# Shaping a minibinder against janus-A

How do you grip a protein surface where charged groups and aromatic rings lie side by side? Covering a ring can be favorable, but covering the charge next to it costs energy unless a partner replaces the displaced water. That is the problem posed by our site on the sex-regulated protein janus-A, from Diptera.

Here is the target: MLKTARTAVQRLVFCRPLFCSGYTTGACKMSDPKLEAVKDVDIEEGIFKYVLIKVYGKQQADGVEPSKLIVRGYADCQWHSDIYERASTSCQGLGLDTECLGGGRIEHNPSAKLIKVYGYSQGYGKADHSESRKVLLKTYSDYTIEISDEGY

And here is our 72-residue starting binder: QEVEDLTEEQLGELIHMMEEGKENPDMGLEFFWDPQRRELILRRLRRGREMRRPISPRNEQAIVEAVARANQ

Predicted starting complex, target first:
């Protein structure tokens, strides 16, 4: 059964092979210069609230709206909504729409190259911290980034 | 089960978010109270996302008053 299923999958691939039909349809997440200009990560040192944000670019001719995830956290913002408002206002200045995908708290210790991500936002909910870690690693690629679903 | 009370900080965050949504319409936030379910409803206008948060009886008056202020 497994061998037959793999053979059937290979035969279907050969009947309509993405690699053999010439040009492949490219990914619809290709360039939007304004979207690409938005930093992936903008956080401070210490302990602060953070939000995970989805930023949308201009809808492309194929109907697909490109997007990326960004992380924002500011120690001078007492509330998750303040962080999101600052970031969304900046993106709106570039003509980009945003969505808050949740929040939490970050502990950023540069001397230890350690980031801890945990908690949630009362209004926006808990961010998927594993997604936040992926975004953080784009900037802090040499860090240990721990996540927890506990706390506030 | 029983809905847990919010701490003062947790309640403060929700109230602040409602105030901010009123003061900055570009955030695209709406808030509603569902008295039958005793739930705070947060709706994002542009993306259609809705979240429902059950509210304990002790927190109800503060939440209902904040929703009313946000919708004035």
């Amino acid at each position: 059964m497994l061998k037959t299923a793999r053979t059937a999958v290979q035969r279907l691939v050969f009947c309509r092979p993405l690699f053999c039909s010439g040009y492949t349809t490219g990914a619809c997440k290709m360039s939007d210069p304004k979207l690409e200009a938005v930093k992936d990560v903008d956080i401070e040192e210490g302990i602060f609230k953070y939000v995970l944000i989805k930023v949308y670019g201009k809808q492309q001719a194929d109907g697909v709206e490109p997007s990326k995830l960004i992380v924002r956290g500011y120690a001078d913002c007492q509330w998750h909504s303040d962080i999101y408002e600052r970031a969304s206002t900046s993106c709106q200045g570039l003509g980009l729409d945003t969505e808050c995908l949740g929040g939490g708290r970050i502990e950023h210790n540069p001397s230890a190259k350690l980031i801890k991500v945990y908690g949630y936002s009362q209004g926006y909910g808990k961010a998927d911290h594993s997604e936040s870690r992926k975004v953080l690693l784009k900037t802090y690629s040499d860090y240990t980034i721990e996540i927890s679903d506990e706390g506030y | 089960q029983e809905v847990e009370d919010l701490t003062e900080e947790q309640l403060g965050e929700l109230i602040h978010m409602m105030e901010e949504g009123k003061e900055n319409p570009d955030m695209g936030l709406e808030f509603f109270w569902d008295p039958q379910r005793r739930e705070l409803i947060l709706r994002r206008l542009r993306r259609g996302r809705e979240m429902r948060r059950p509210i304990s009886p002790r927190n109800e008056q503060a939440i209902v008053e904040a929703v009313a202020r946000a919708n004035q």

Every structure and binding effect here is computed rather than measured. Each variant is compared with the parent sequence, the best design so far. Edited residues always belong to the binder, and the partners they touch belong to the target.

## D26Q and R53I

We begin with loop residue D26, whose backbone hydrogen-bonds to the target's Q92, and third-strand R53, which hydrogen-bonds to Q122. Modeling suggests that, with D26Q and R53I, the binder gains a great deal of affinity.

Yet the new side chains only graze those partners. Binder R47 adds packing against D97, but the contacts do not explain so large a gain. We keep both edits.

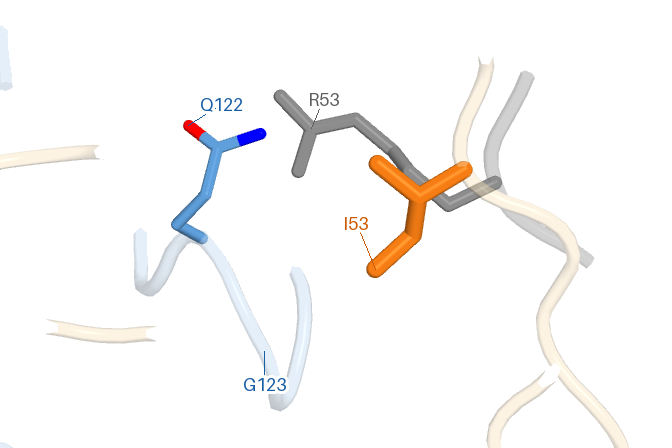
R53I near target Q122 and G123, with the old side chain gray, the new one orange and target residues blue. Dashes in these pictures mark polar contacts in a single prediction; the text follows the consensus of the predictions, so the two can differ.

## E20H and G48Y

On the first helix, E20 hydrogen-bonds to S81 and sits near the target's acidic D82 and E85. G48, in the third strand, brushes E99. With E20H and G48Y on the binder, predicted binding is sharply down, so the parent sequence stays.

H20 hydrogen-bonds to E85, while Y48 finds no lasting partner. Perhaps the strand needs glycine's flexibility, though we cannot separate the edits.

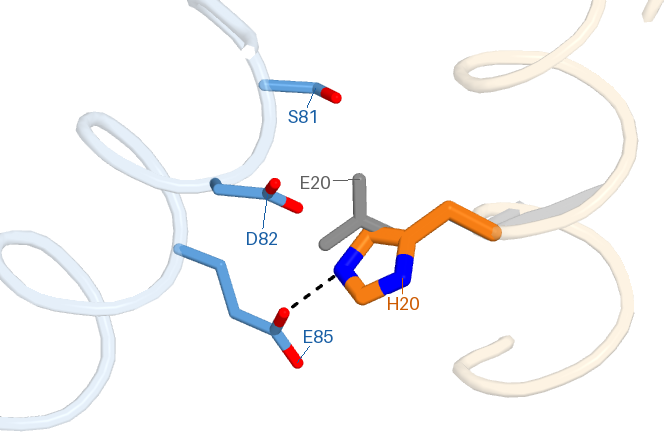
E20H with target S81, D82 and E85, the old binder laid onto the new pose.

## E13V, H16T, E20Y and R44V

Along the helix, E13 hydrogen-bonds to H80, S121, Q122 and Y152, H16 contacts W79 and D82, and E20 meets S81 and E85. Second-strand R44 reaches Y124 and the C100 backbone. In simulations of the complex, this variant is predicted to bind far less favorably than the parent sequence.

The model cannot place it reliably, so we have no new contacts to read. Stripping out so much polar chemistry is a plausible cause, and we keep none of the edits.

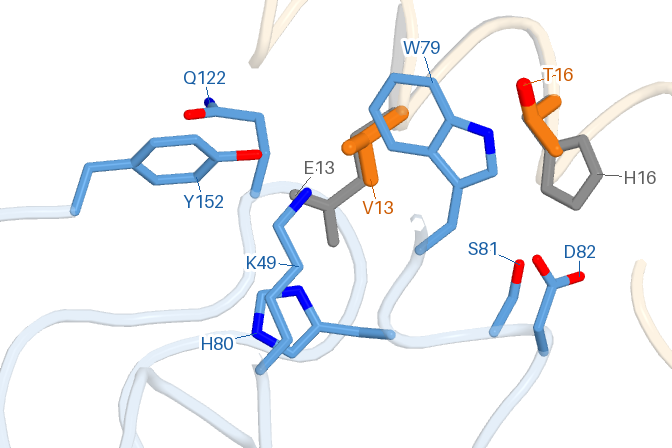
E13V and H16T laid onto the earlier pose, near target W79, H80, D82 and Q122.

## Q10R and Q26V

Helix residue Q10 hydrogen-bonds to Y120 and rests against Q122 and Y152, while Q26 skims Q92. Q10R and Q26V probably leave the binder holding less tightly, the model predicts, and we set them aside.

R10 keeps the same partners, and V26 settles against S88 and Q92. The cost may lie elsewhere, since binder E13, R47 and M51 each lose some packing.

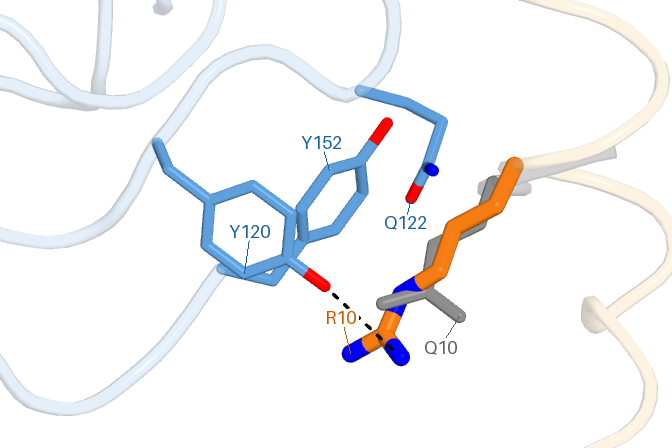
Q10R beside target Y120, Q122 and Y152.

## M27F and R46H

Now to the loops, where M27 lies against Y84 and E85, and R46 forms a salt bridge with D97. Modeling suggests that, with M27F and R46H, the binder loses affinity.

F27 touches only E85, and H46 offers D97 a hydrogen bond. A mostly neutral histidine is likely a poor substitute for arginine beside an acid. Neither edit stays.

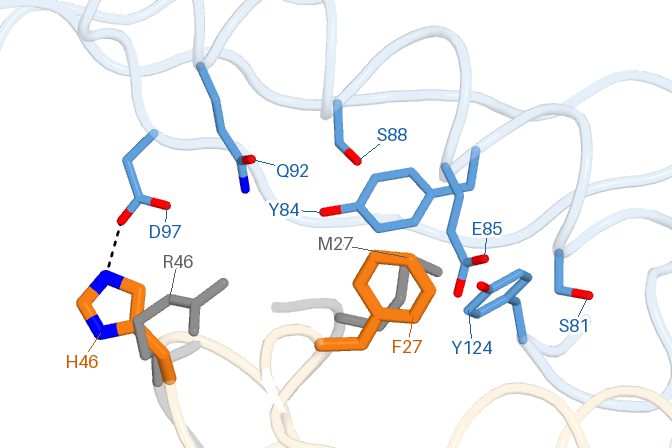
M27F and R46H with target Y84, E85 and D97.

## E9T, M17V, R44M and R47Q

In the helix, E9 pairs with the target's K49 and R105, and M17 covers S81, G123 and Y124. R44 contacts C100 and Y124, and loop residue R47 pairs with E65 and D97. With these edits on the binder, predicted binding falls steeply.

No dependable binding geometry emerges. Removing charge pairs at separate parts of the site may be responsible, and the parent sequence stands.

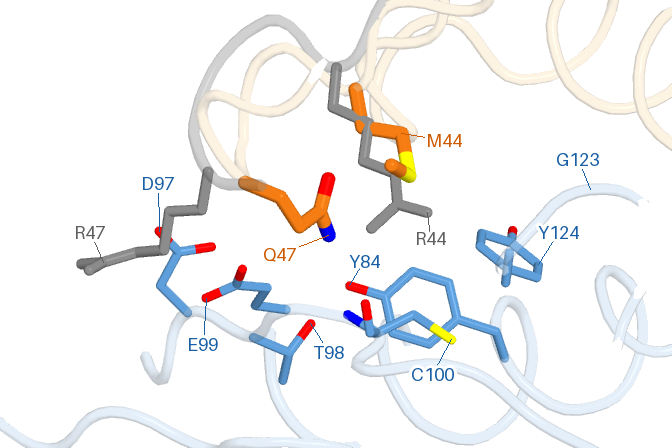
R47Q and R44M laid onto the earlier pose, near target D97, E99, C100 and Y124.

## E20R and Q26E

Recall that E20 sits near the like charges of D82 and E85, while Q26 hardly reaches Q92. In simulations, the E20R and Q26E variant is predicted to bind more favorably than the parent sequence.

R20 forms a salt bridge with E85, and binder N24 packs against that same acid. E26 remains peripheral. Turning repulsion into attraction is the likely reason, although the edits are not tested apart. Both go forward.

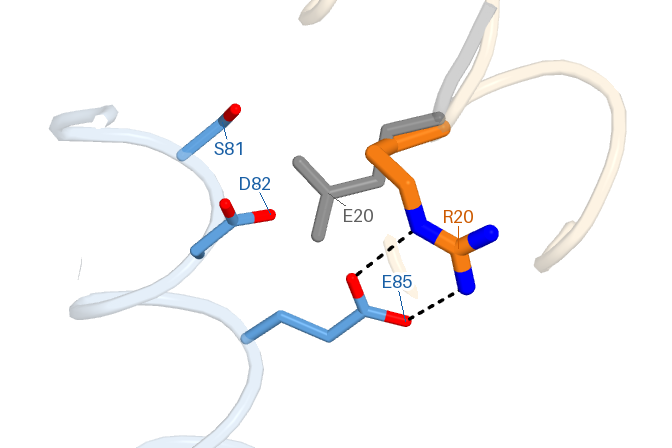
E20R beside target S81, D82 and E85.

## E9Q and I53Y

E9 bridges to K49 and R105 and leans on W79 and Y152, while I53 grazes Q122. Probably, E9Q and I53Y leave the modeled binder less tightly bound.

Q9 retains only Y152, and Y53 gains packing and a hydrogen bond to the G123 backbone. Glutamine has roughly glutamate's shape without its charge, so the lost salt bridges are the natural suspect. We drop both edits.

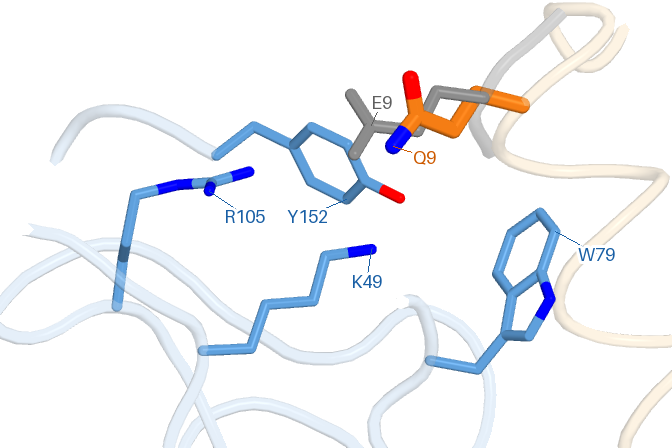
E9Q among target K49, W79, R105 and Y152.

## E9N, L14R, L29I and G48A

Here E9 has its salt bridges, helix residue L14 rests on Q122, first-strand L29 brushes Y124, and G48 brushes E99. Modeling suggests that, with these edits, the binder loses much of its affinity.

R14 adds a hydrogen bond to the Q122 backbone, but N9 merely skims W79, and I29 and A48 make no stable contact. The missing acid may again contribute. Nothing carries forward.

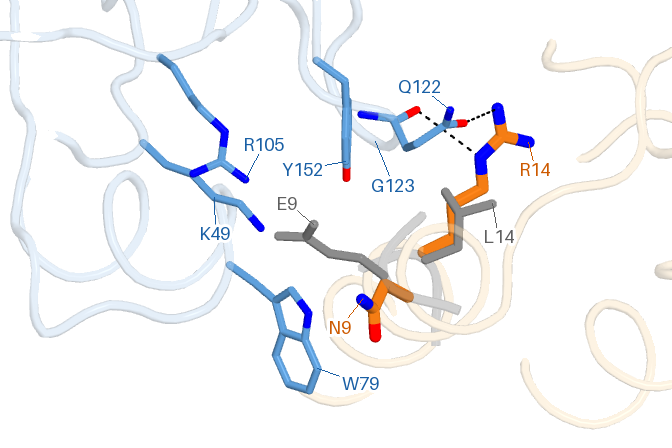
E9N and L14R with target K49, W79, R105 and Q122.

## L14S and H16F

L14 lies against Q122, while H16 packs against W79 and D82 and hydrogen-bonds to the latter. With L14S and H16F on the binder, computed binding is far below that of the parent sequence, which we retain.

S14 scarcely reaches Q122, and F16 keeps the packing but cannot make the hydrogen bond. Lost bulk at one position and a nonpolar ring against an acid at the other could both hurt.

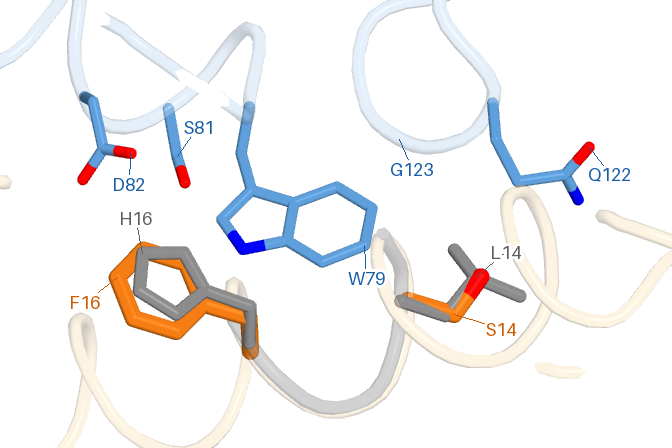
H16F and L14S near target W79, D82 and Q122.

## E26Q, L42I, R44F and R47S

E26 and second-strand L42 lightly touch Q92 and G123, respectively. R44 hydrogen-bonds to the C100 backbone, and R47 pairs with E65 and D97. In simulations, this variant is predicted to bind more favorably, and it becomes the parent sequence.

Q26 hydrogen-bonds to S88 and T89, I42 meets G123, F44 lies against E99 and Y124, and S47 hydrogen-bonds to E99. Binder R46 now pairs with E65 as well as D97. Closer packing, with a neighbor covering the acids, may explain the group's gain.

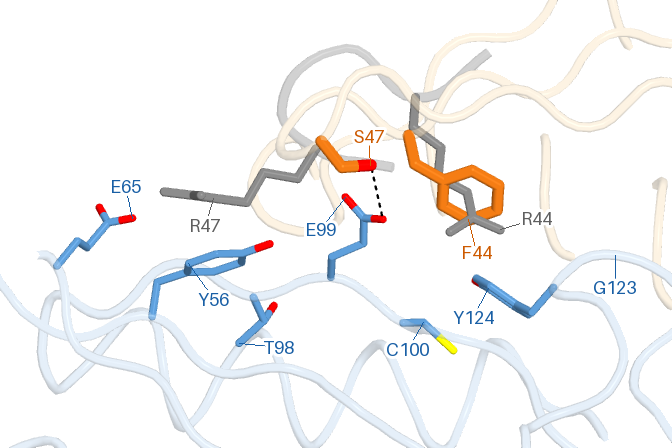
R47S and R44F with target Y56, E65, E99, C100 and Y124.

## G12A, E13K, L29F and I53E

E13 now pairs with the target's K49 and hydrogen-bonds to H80. Its helix neighbor G12 grazes W79, L29 rests on Y124, and I53 skims Q122. These edits probably leave the binder far less tightly bound, according to the prediction, and we discard them.

A12 and F29 add packing and E53 stays marginal, but K13 puts a positive charge beside K49, and binder E9 loses its salt bridges. The charge reversal plausibly disrupts this whole patch.

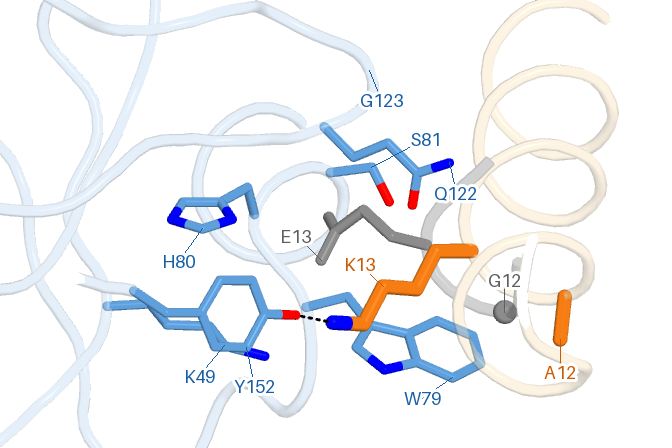
E13K and G12A near target K49, W79, H80 and Y152.

## E13F and R46I

E13 holds K49 and H80, while R46 engages E65 and D97. Modeling suggests that, with E13F and R46I, the binder suffers a large loss of affinity.

Its placement is too uncertain to assign contacts. Presumably nonpolar side chains cannot satisfy those charged partners. The parent sequence stays.

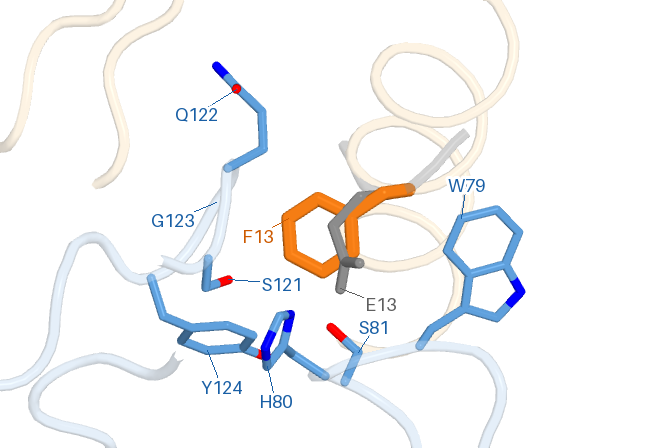
E13F laid onto the earlier pose, near target W79, H80, S121 and Q122.

## I42T and R49H

I42 touches G123, and the binder's third-strand R49 pairs with E99 and hydrogen-bonds to the C100 backbone. With I42T and R49H on the binder, predicted binding is about flat.

Neither new residue holds a steady contact. The old contacts may be dispensable, or offset by new hydrogen bonds from binder E13 to Y152 and from the binder's R46 backbone to E99. We adopt neither edit.

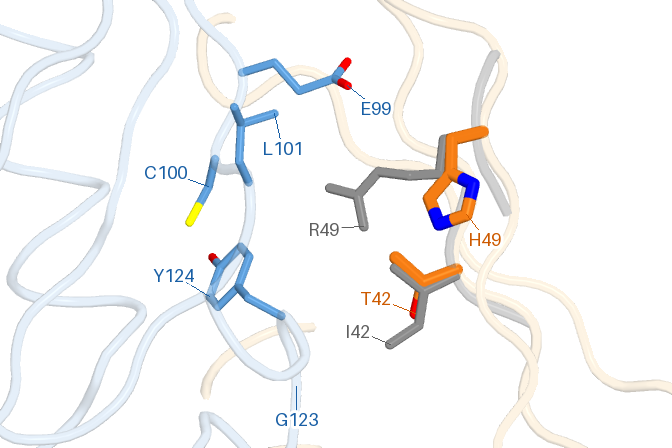
R49H and I42T with target E99, C100 and G123.

## E9D and Q10E

E9 pairs with K49 and R105, and Q10 hydrogen-bonds to Y120 and Q122. In simulations, the E9D and Q10E variant is expected to bind about as favorably as the parent sequence, which remains in place.

The shorter D9 loses R105 but keeps K49 and hydrogen-bonds to Y152, while E10 still bonds to Y120. Keeping an acid at position 9 may be enough.

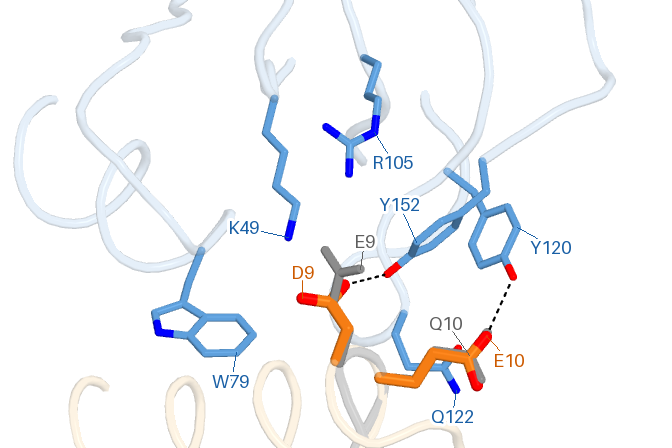
Q10E and E9D among target K49, R105, Y120, Q122 and Y152.

## E13Q and R46Y

Again we start from E13 paired with K49, and R46 with E65 and D97. Probably, E13Q and R46Y leave the modeled complex less tightly bound, so neither is kept.

Q13 hydrogen-bonds to H80, S121, Q122 and Y152, and Y46 lies against the target's R6 and D97. Neither forms a salt bridge, and binder E9 loses R105. Hydrogen bonds and packing seem not to replace the lost charge pairs.

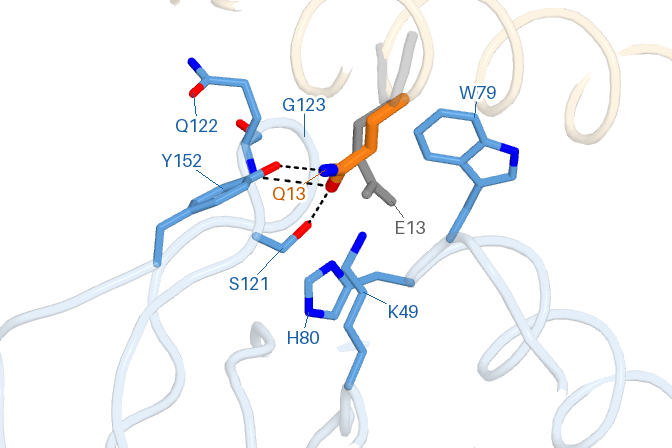
E13Q with target K49, H80, S121, Q122 and Y152.

## What this target wants

The best design carries E20R, D26Q, L42I, R44F, R47S and R53I. It is predicted to bind far better than the start, with a confidently modeled interface.

Here is its sequence: QEVEDLTEEQLGELIHMMERGKENPQMGLEFFWDPQRRELIIRFLRSGREMRIPISPRNEQAIVEAVARANQ

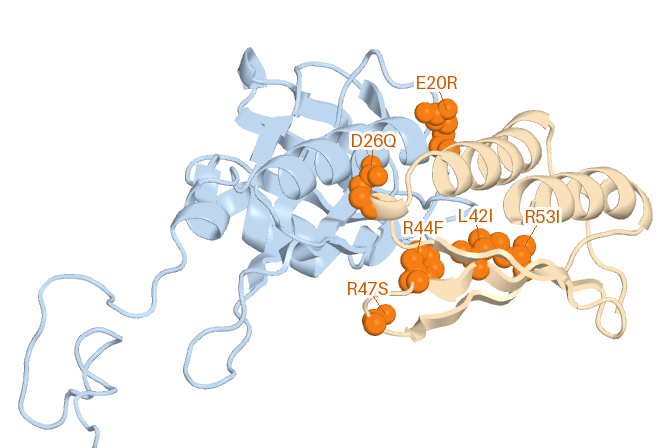
The final complex, with the target pale blue, the binder pale orange and side chains that differ from the start as orange spheres.

Because the edits come in groups, lessons about single positions are inferences. On the binder's first helix, the predictions favor acids at 9 and 13, facing the target's K49 and R105 patch, and arginine at 20, facing E85. Around them, they favor a hydrogen-bonding side chain at 10, leucine at 14 against Q122, and histidine at 16 beside W79 and D82.

Beyond the helix, they favor arginine at 46 for the target's E65 and D97, neutral polar residues at 26 and 47, and nonpolar packing over G123 and Y124, including phenylalanine at 44. Binder positions 42 and 49 appear more forgiving.

The predictions argue against removing the charge at 9, 13 or 46 and, more tentatively, against replacing glycine at 48. Above all, they favor a binder that packs over this target's aromatic rings while meeting its charged patches with the opposite charge.